Side-chain substitutions in a minibinder against a polyhydroxyalkanoic acid system protein

One methionine stood out in the largely hydrophobic site on the target, a polyhydroxyalkanoic acid system protein from Sphingomonadaceae. It lay where the second and third helices of a 63-residue minibinder came together on the target's surface. All structures and effects on binding described here were computed by prediction rather than measured.

Target sequence: MATPTIIEIPHNLGRDEARRRMAAGIGKLASHIPGGAATVTHSWPSQDQLSLTVTTMGVEVPCTVDAQDTRLRVTLQLPAMLGLMSGPIKAIVQKQGERLLLDKKPDQTA

Starting binder: NPEAEEAAEEAEARRDPWYRFFRFLVGAIILATPKMLRAMREGSPEAEEKAIREFVREAEKLV

A model of the two together, with the target as the first chain:
């Protein structure tokens, strides 16, 4: 059983707004992924939980994304063969998630 | 101007930070997988370290 890679990204939106933006964002992804590089499927096991599966080169990586009141919890089920990438993937996904999803200083003075 | 319209629509989608986050997440998985498969085929600690370094370098370009 592979150990999941858990990534938590803060947000200031509240659960309901995070859910709405999550749904809109995944919808835009489905429209903009060209075929051939990977297959990405998604479903909603519950109102606040998105299930996302990336299949590439015959390797399947299930992901879940939970919208919570103050954070987004991403759980990656990396197969054992990708286990050495768990730390690097977590680090870069956390960093970019914080940059992209934490709405810091939208009216920042220069 | 249909070219400007098309570019504006693509720019709007690219500005959505939740779309960009999901695209980055998917892109990181797509980037890591072939590097790790190659490292497994080579079967050495040097190949594993190379795969990780290449992943980190290239993942910074996804955003």
């Amino acid at each position: 059983m592979a150990t999941p890679t858990i990534i938590e990204i803060p947000h200031n939106l509240g659960r309901d707004e995070a859910r709405r933006r999550m749904a809109a964002g995944i919808g835009k992804l489905a429209s903009h992924i060209p075929g051939g590089a990977a297959t990405v499927t998604h479903s909603w096991p519950s109102q606040d939980q998105l299930s996302l599966t990336v299949t590439t080169m015959g390797v399947e990586v299930p992901c879940t994304v939970d919208a919570q009141d103050t954070r987004l919890r991403v759980t990656l089920q990396l197969p054992a063969m990708l286990g050495l990438m768990s730390g690097p993937i977590k680090a870069i996904v956390q960093k970019q998630g914080e940059r992209l999803l934490l709405d810091k200083k939208p009216d920042q003075t220069a | 101007n249909p070219e400007a319209e098309e570019a504006a629509e693509e720019a709007e989608a690219r500005r959505d930070p939740w779309y960009r986050f999901f695209r980055f997440l998917v892109g990181a998985i797509i980037l890591a997988t072939p590097k790790m498969l190659r490292a497994m085929r080579e079967g050495s600690p040097e190949a594993e370290e190379k795969a990780i370094r290449e992943f980190v370098r290239e993942a910074e370009k996804l955003v």

Each candidate was made from the parent sequence, meaning the best design up to that point. The first carried A13L + D16I. Binder Ala13, in helix 1, grazed target His32, while Asp16, in the following loop, formed a salt bridge with target Lys28. The variant's predicted grip was no tighter or looser than before. Leu13 rested against Lys28 and His32, but Ile16 made no lasting contact, so gain and loss may have cancelled. Neither was kept.

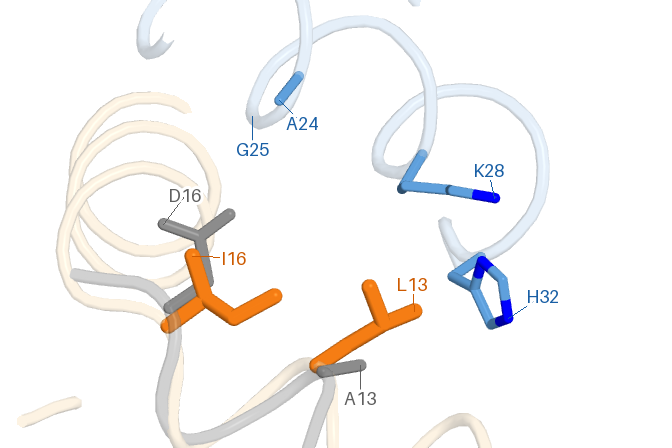
A13L + D16I, with old side chains in gray, new ones in orange, and target Ala24, Gly25, Lys28 and His32 in blue. Dashes in these pictures mark polar contacts in a single prediction; some don't hold up in repeat predictions, and the text doesn't count them.

P34K replaced a helix 2 proline that touched target Met57. This binder was expected to bind more avidly than the parent sequence. Lys34 still touched Met57, and binder Ile30, Ala32 and Thr33 gained target Thr56, Ile89 and Met57, respectively, although binder Met36 lost target Leu84. Proline cannot donate a backbone hydrogen bond, so its removal probably let the helix settle more regularly. P34K was carried forward.

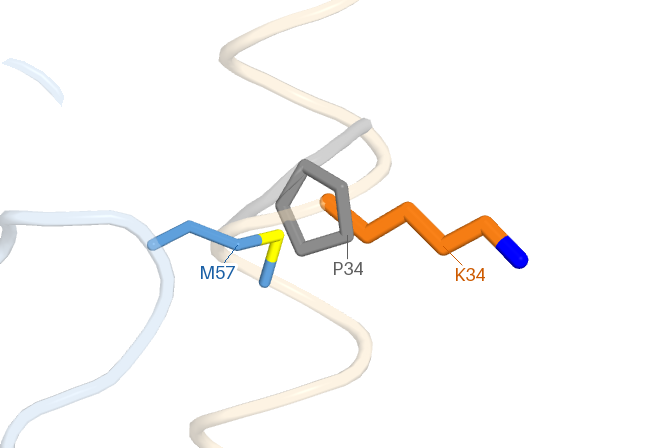
P34K beside target Met57.

In A13L + I30L, Ala13 had by now come to rest on target Lys28, and Ile30 lay against target Ala37, Ala38 and Thr56. Next to the parent sequence, the variant was predicted to bind about equally well. Leu13 added target His32 and Leu30 lost Ala37, apparently minor changes, and the pair was set aside.

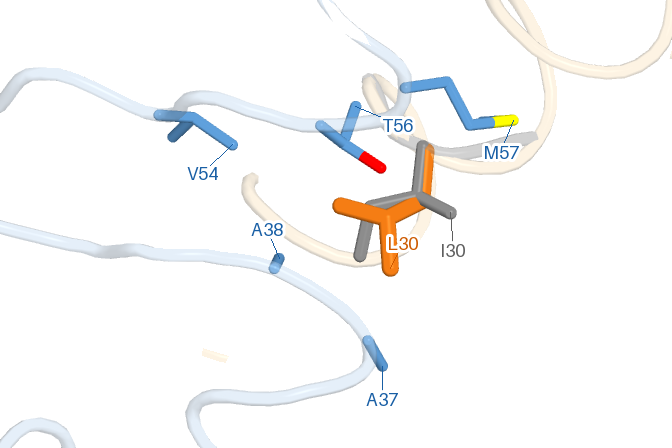
I30L among target Ala37, Ala38, Val54, Thr56 and Met57.

E12L + F24M altered Glu12, which had no stable partner on the target, and Phe24, which projected from helix 2 onto target Ile92, Val93 and Gln96. By prediction, this binder might well bind more avidly. Met24 retained Val93 and Gln96, and Leu12 stayed off the target. Binder Glu10 gained target His32, while binder Phe21 lost target Val74. A flexible methionine may have fitted the target helix more easily than a rigid ring, or leucine may have steadied helix 1. Their effects were not separated, and both entered the parent sequence.

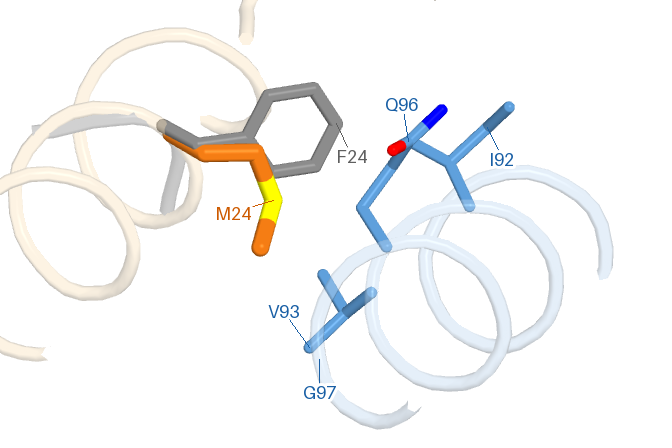
F24M facing target Ile92, Val93, Gln96 and Gly97.

A32F + T33L enlarged two neighbours in helix 2. Ala32 had touched target Met85 and Ile89, and Thr33 had met target Thr56, Met57 and Val59. The modeled complex suggested looser binding. Phe32 reached on to target Leu78 and Leu82, while Leu33 traded Thr56 and Met57 for target Val61 and Pro79. Contacts shifted along the helix, with binder Phe21 losing target Val93 and binder Leu37 losing Met57. The added bulk may have displaced the helix, and the candidate was dropped.

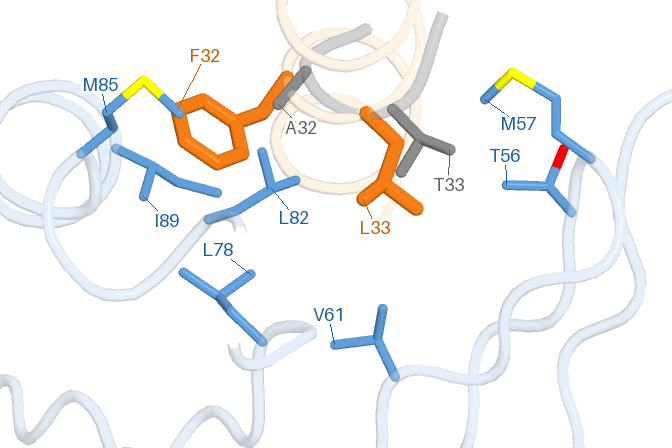
A32F + T33L with target Thr56, Met57, Val61, Leu78, Leu82, Met85 and Ile89.

A32S changed only the alanine facing target Met85 and Ile89. There was reason to expect binding to be neither stronger nor weaker. Serine kept both contacts, suggesting that a small side chain fitted here even with a hydroxyl group. The parent sequence retained alanine.

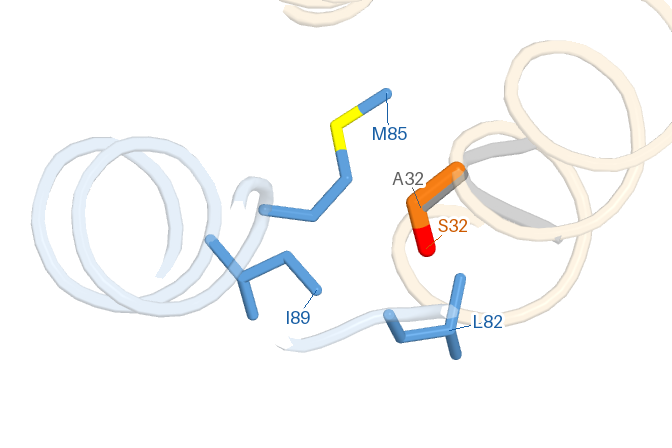
A32S near target Leu82, Met85 and Ile89.

I30H + M36V replaced the isoleucine on target Ala37, Ala38 and Thr56, and the helix 2 methionine on target Leu82 and Met85. The computed grip was much as before. His30 hydrogen-bonded to Thr56 and touched target Met57, perhaps making up for its lost alanine contacts. Val36 added target Met81 and Leu84. Neither substitution was adopted.

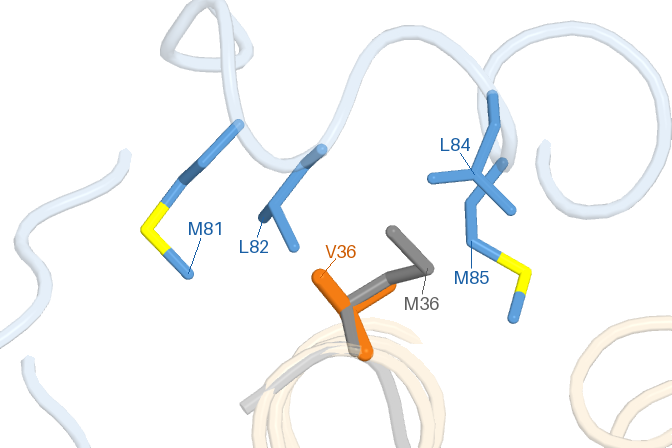
M36V among target Met81, Leu82, Leu84 and Met85.

F55V removed a helix 3 ring that lay across target Met85, Pro88 and Ile89. The binder was predicted to bind less avidly than the parent sequence. Val55 reached only Met85, probably because it was too short to cover this nonpolar patch, and Phe55 stayed.

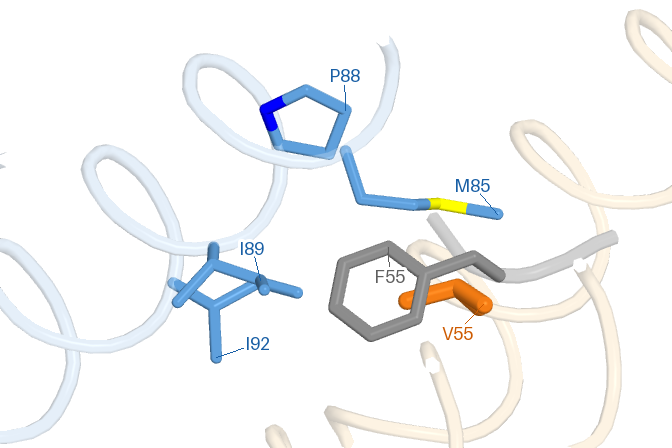
F55V opposite target Met85, Pro88, Ile89 and Ile92.

V56F changed the adjacent valine, which only brushed target Pro88. Compared with the parent sequence, the variant bound about equally well in the prediction. Phe56 spread over target Pro88, Ala91 and Ile92, but this position may have been too peripheral for extra contact to matter. It was not retained.

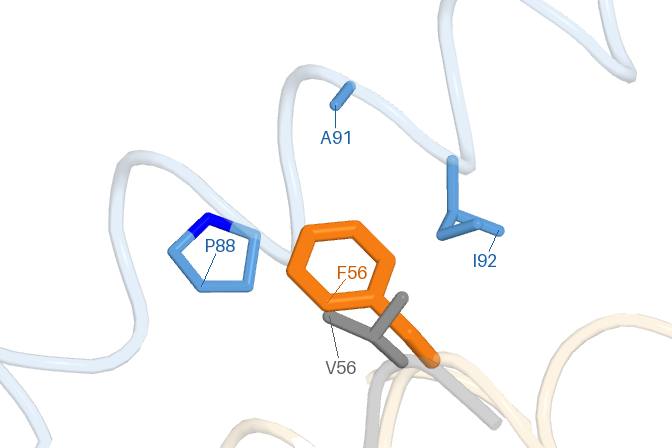
V56F beside target Pro88, Ala91 and Ile92.

V56I + E60D varied the same valine together with Glu60, the helix 3 salt-bridge partner of target Lys95. The prediction was that the binder might well bind just as before. Ile56 settled against target Pro88 and Asp60 preserved the salt bridge, so the chemistry had changed little. The parent sequence stood.

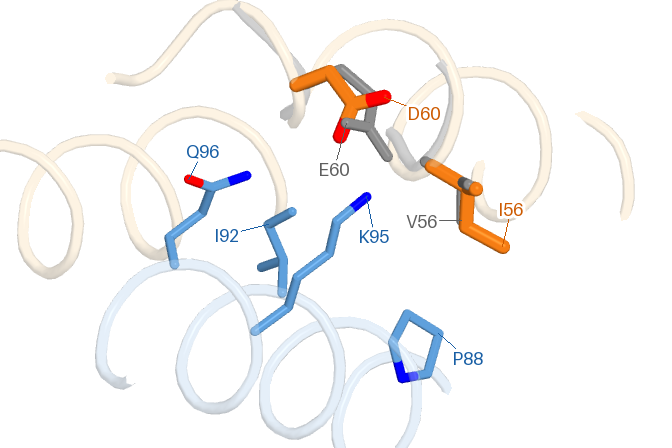
V56I + E60D with target Pro88, Ile92, Lys95 and Gln96.

I52T + F55L altered Ile52, which leaned on target Met85 from helix 3, and the ring covering target Met85, Pro88 and Ile89. The modeled complex pointed to looser binding. Thr52 touched target Leu84, Met85 and Pro88, while Leu55 kept Met85 and gained target Ile92 but left Pro88 and Ile89. Given F55V, loss of the ring was the likelier cause, though the polar threonine may have contributed. Both were discarded.

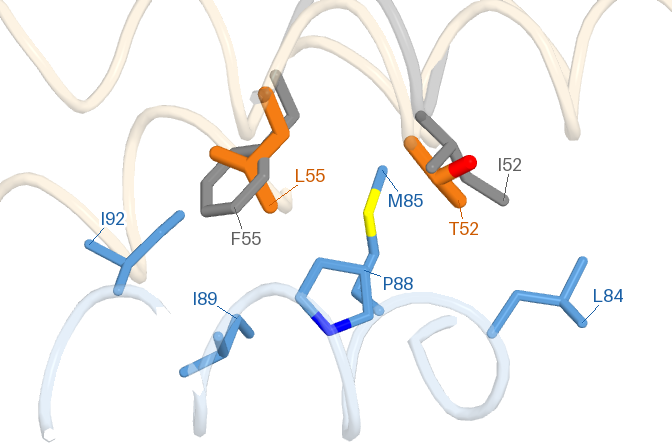
I52T + F55L against target Leu84, Met85, Pro88, Ile89 and Ile92.

Y19F removed the hydroxyl from a helix 2 tyrosine lying on target Lys28, Leu29 and His32. Binding was expected to become neither stronger nor weaker. Phe19 kept Lys28 and Leu29 but not His32, which suggested that the hydroxyl contributed little. Tyrosine remained in the parent sequence.

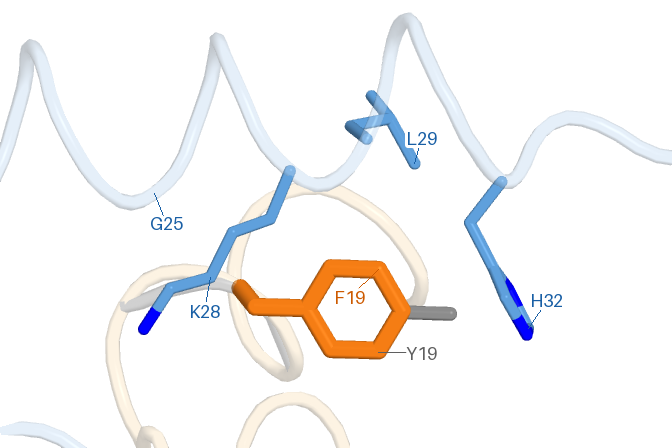
Y19F near target Gly25, Lys28, Leu29 and His32.

Y19L + V56I replaced that tyrosine and the valine at the edge of target Pro88. The modeled grip was essentially unchanged. Leu19 reached the same partners as tyrosine and Ile56 met Pro88, so position 19 apparently did not require a ring. The pair was not kept.

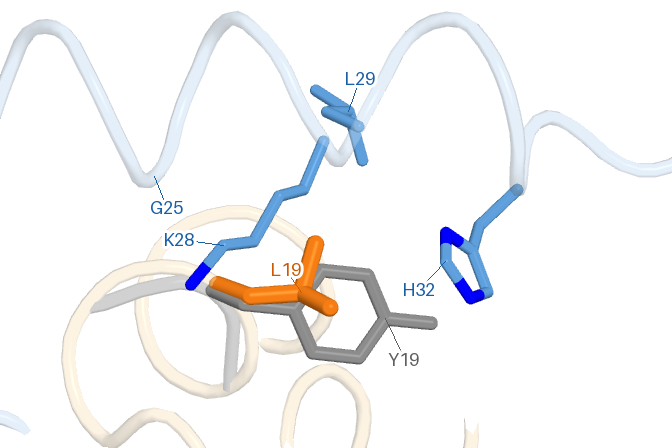
Y19L with target Gly25, Lys28, Leu29 and His32.

N1G + E9S changed the binder's terminal Asn1 and Glu9 in helix 1, neither in sustained contact with the target. There was reason to expect stronger binding. The new residues also stayed off the target, while binder Phe21 regained target Val74 and binder Glu10 lost target His32. These contacts did not explain the improvement. Both substitutions were carried forward.

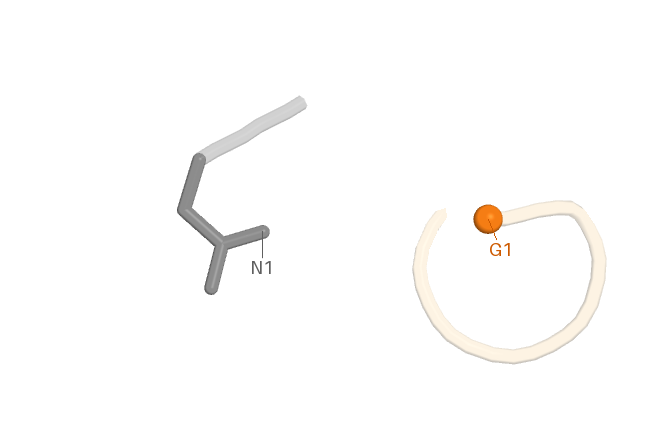
N1G, with the old binder laid onto the new pose and no target residue near enough to draw.

M36L + A59M replaced the methionine on target Leu82 and Met85, and a helix 3 alanine against target Ile92. The predicted grip was looser than before. Leu36 added target Leu84 and Met59 still met Ile92, but binder Pro17, Phe21 and Leu25 lost target Leu100, Val74 and Leu76, respectively. Position 36 had accepted valine, so the bulkier Met59 may have shifted the binder, although it was never tested alone. The candidate was rejected.

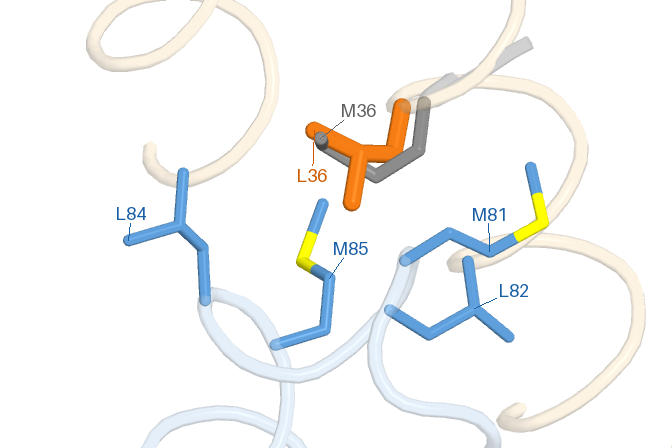
M36L among target Met81, Leu82, Leu84 and Met85.

L37R + V63A altered Leu37, which touched target Met57 and Met81 from helix 2, and the terminal Val63, on target Gln96 and Leu100. The binder was expected to bind about as avidly as the parent sequence. Arg37 lost Met81 but stayed against Met57 and hydrogen-bonded to its backbone, a possible compensation, while Ala63 kept only Gln96. Neither was adopted.

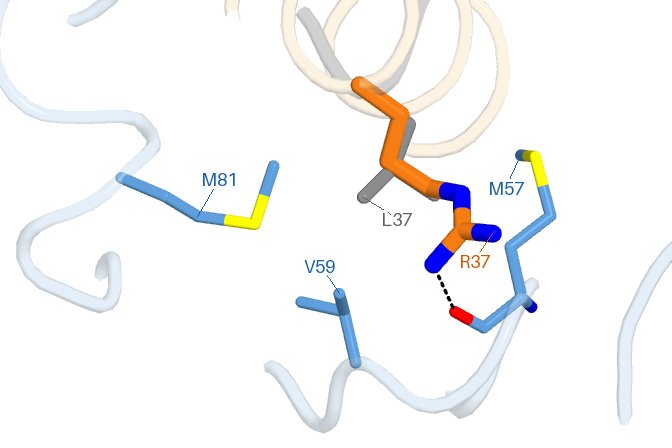
L37R beside target Met57, Val59 and Met81.

The best design overall carried N1G + E9S + E12L + F24M + P34K. It was predicted to bind far better than the starting binder, with a confidently modeled interface.

Final binder: GPEAEEAASEALARRDPWYRFFRMLVGAIILATKKMLRAMREGSPEAEEKAIREFVREAEKLV

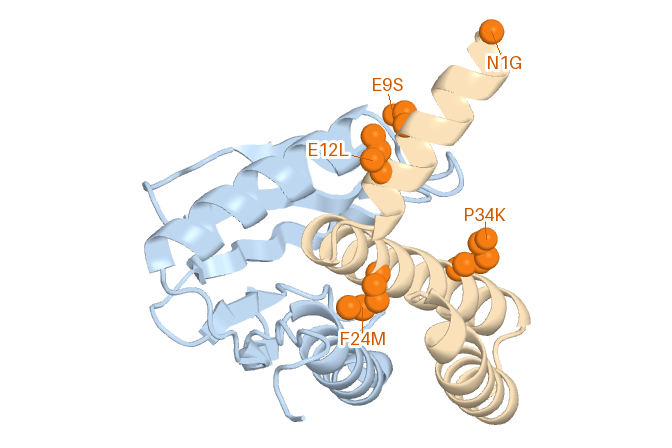
The whole final complex, with the target in pale blue, the binder in pale orange and the substituted side chains as orange spheres.

The predictions favored a long hydrophobic face on helix 2. Binder Trp18, Phe21 and Phe22 lay among target Met22, Ile26, Val74 and Leu101, and binder Leu25, Val26 and Ile29 lined the target's strands, although none of these was varied. Around target Met85, the favored arrangement was a small residue at binder position 32, methionine or valine at 36 and, most clearly, phenylalanine at 55. Lysine was preferred to proline at 34, while Met24, Leu12, Gly1 and Ser9 were supported only within their pairs.

Binder positions 19, 30, 37 and 56 tolerated other side chains without predicted gain. The predictions argued against proline at 34, against shrinking Phe55 and, less certainly, against added bulk at 32 and 33 together or at 59, where larger side chains came with lost contacts elsewhere along the interface.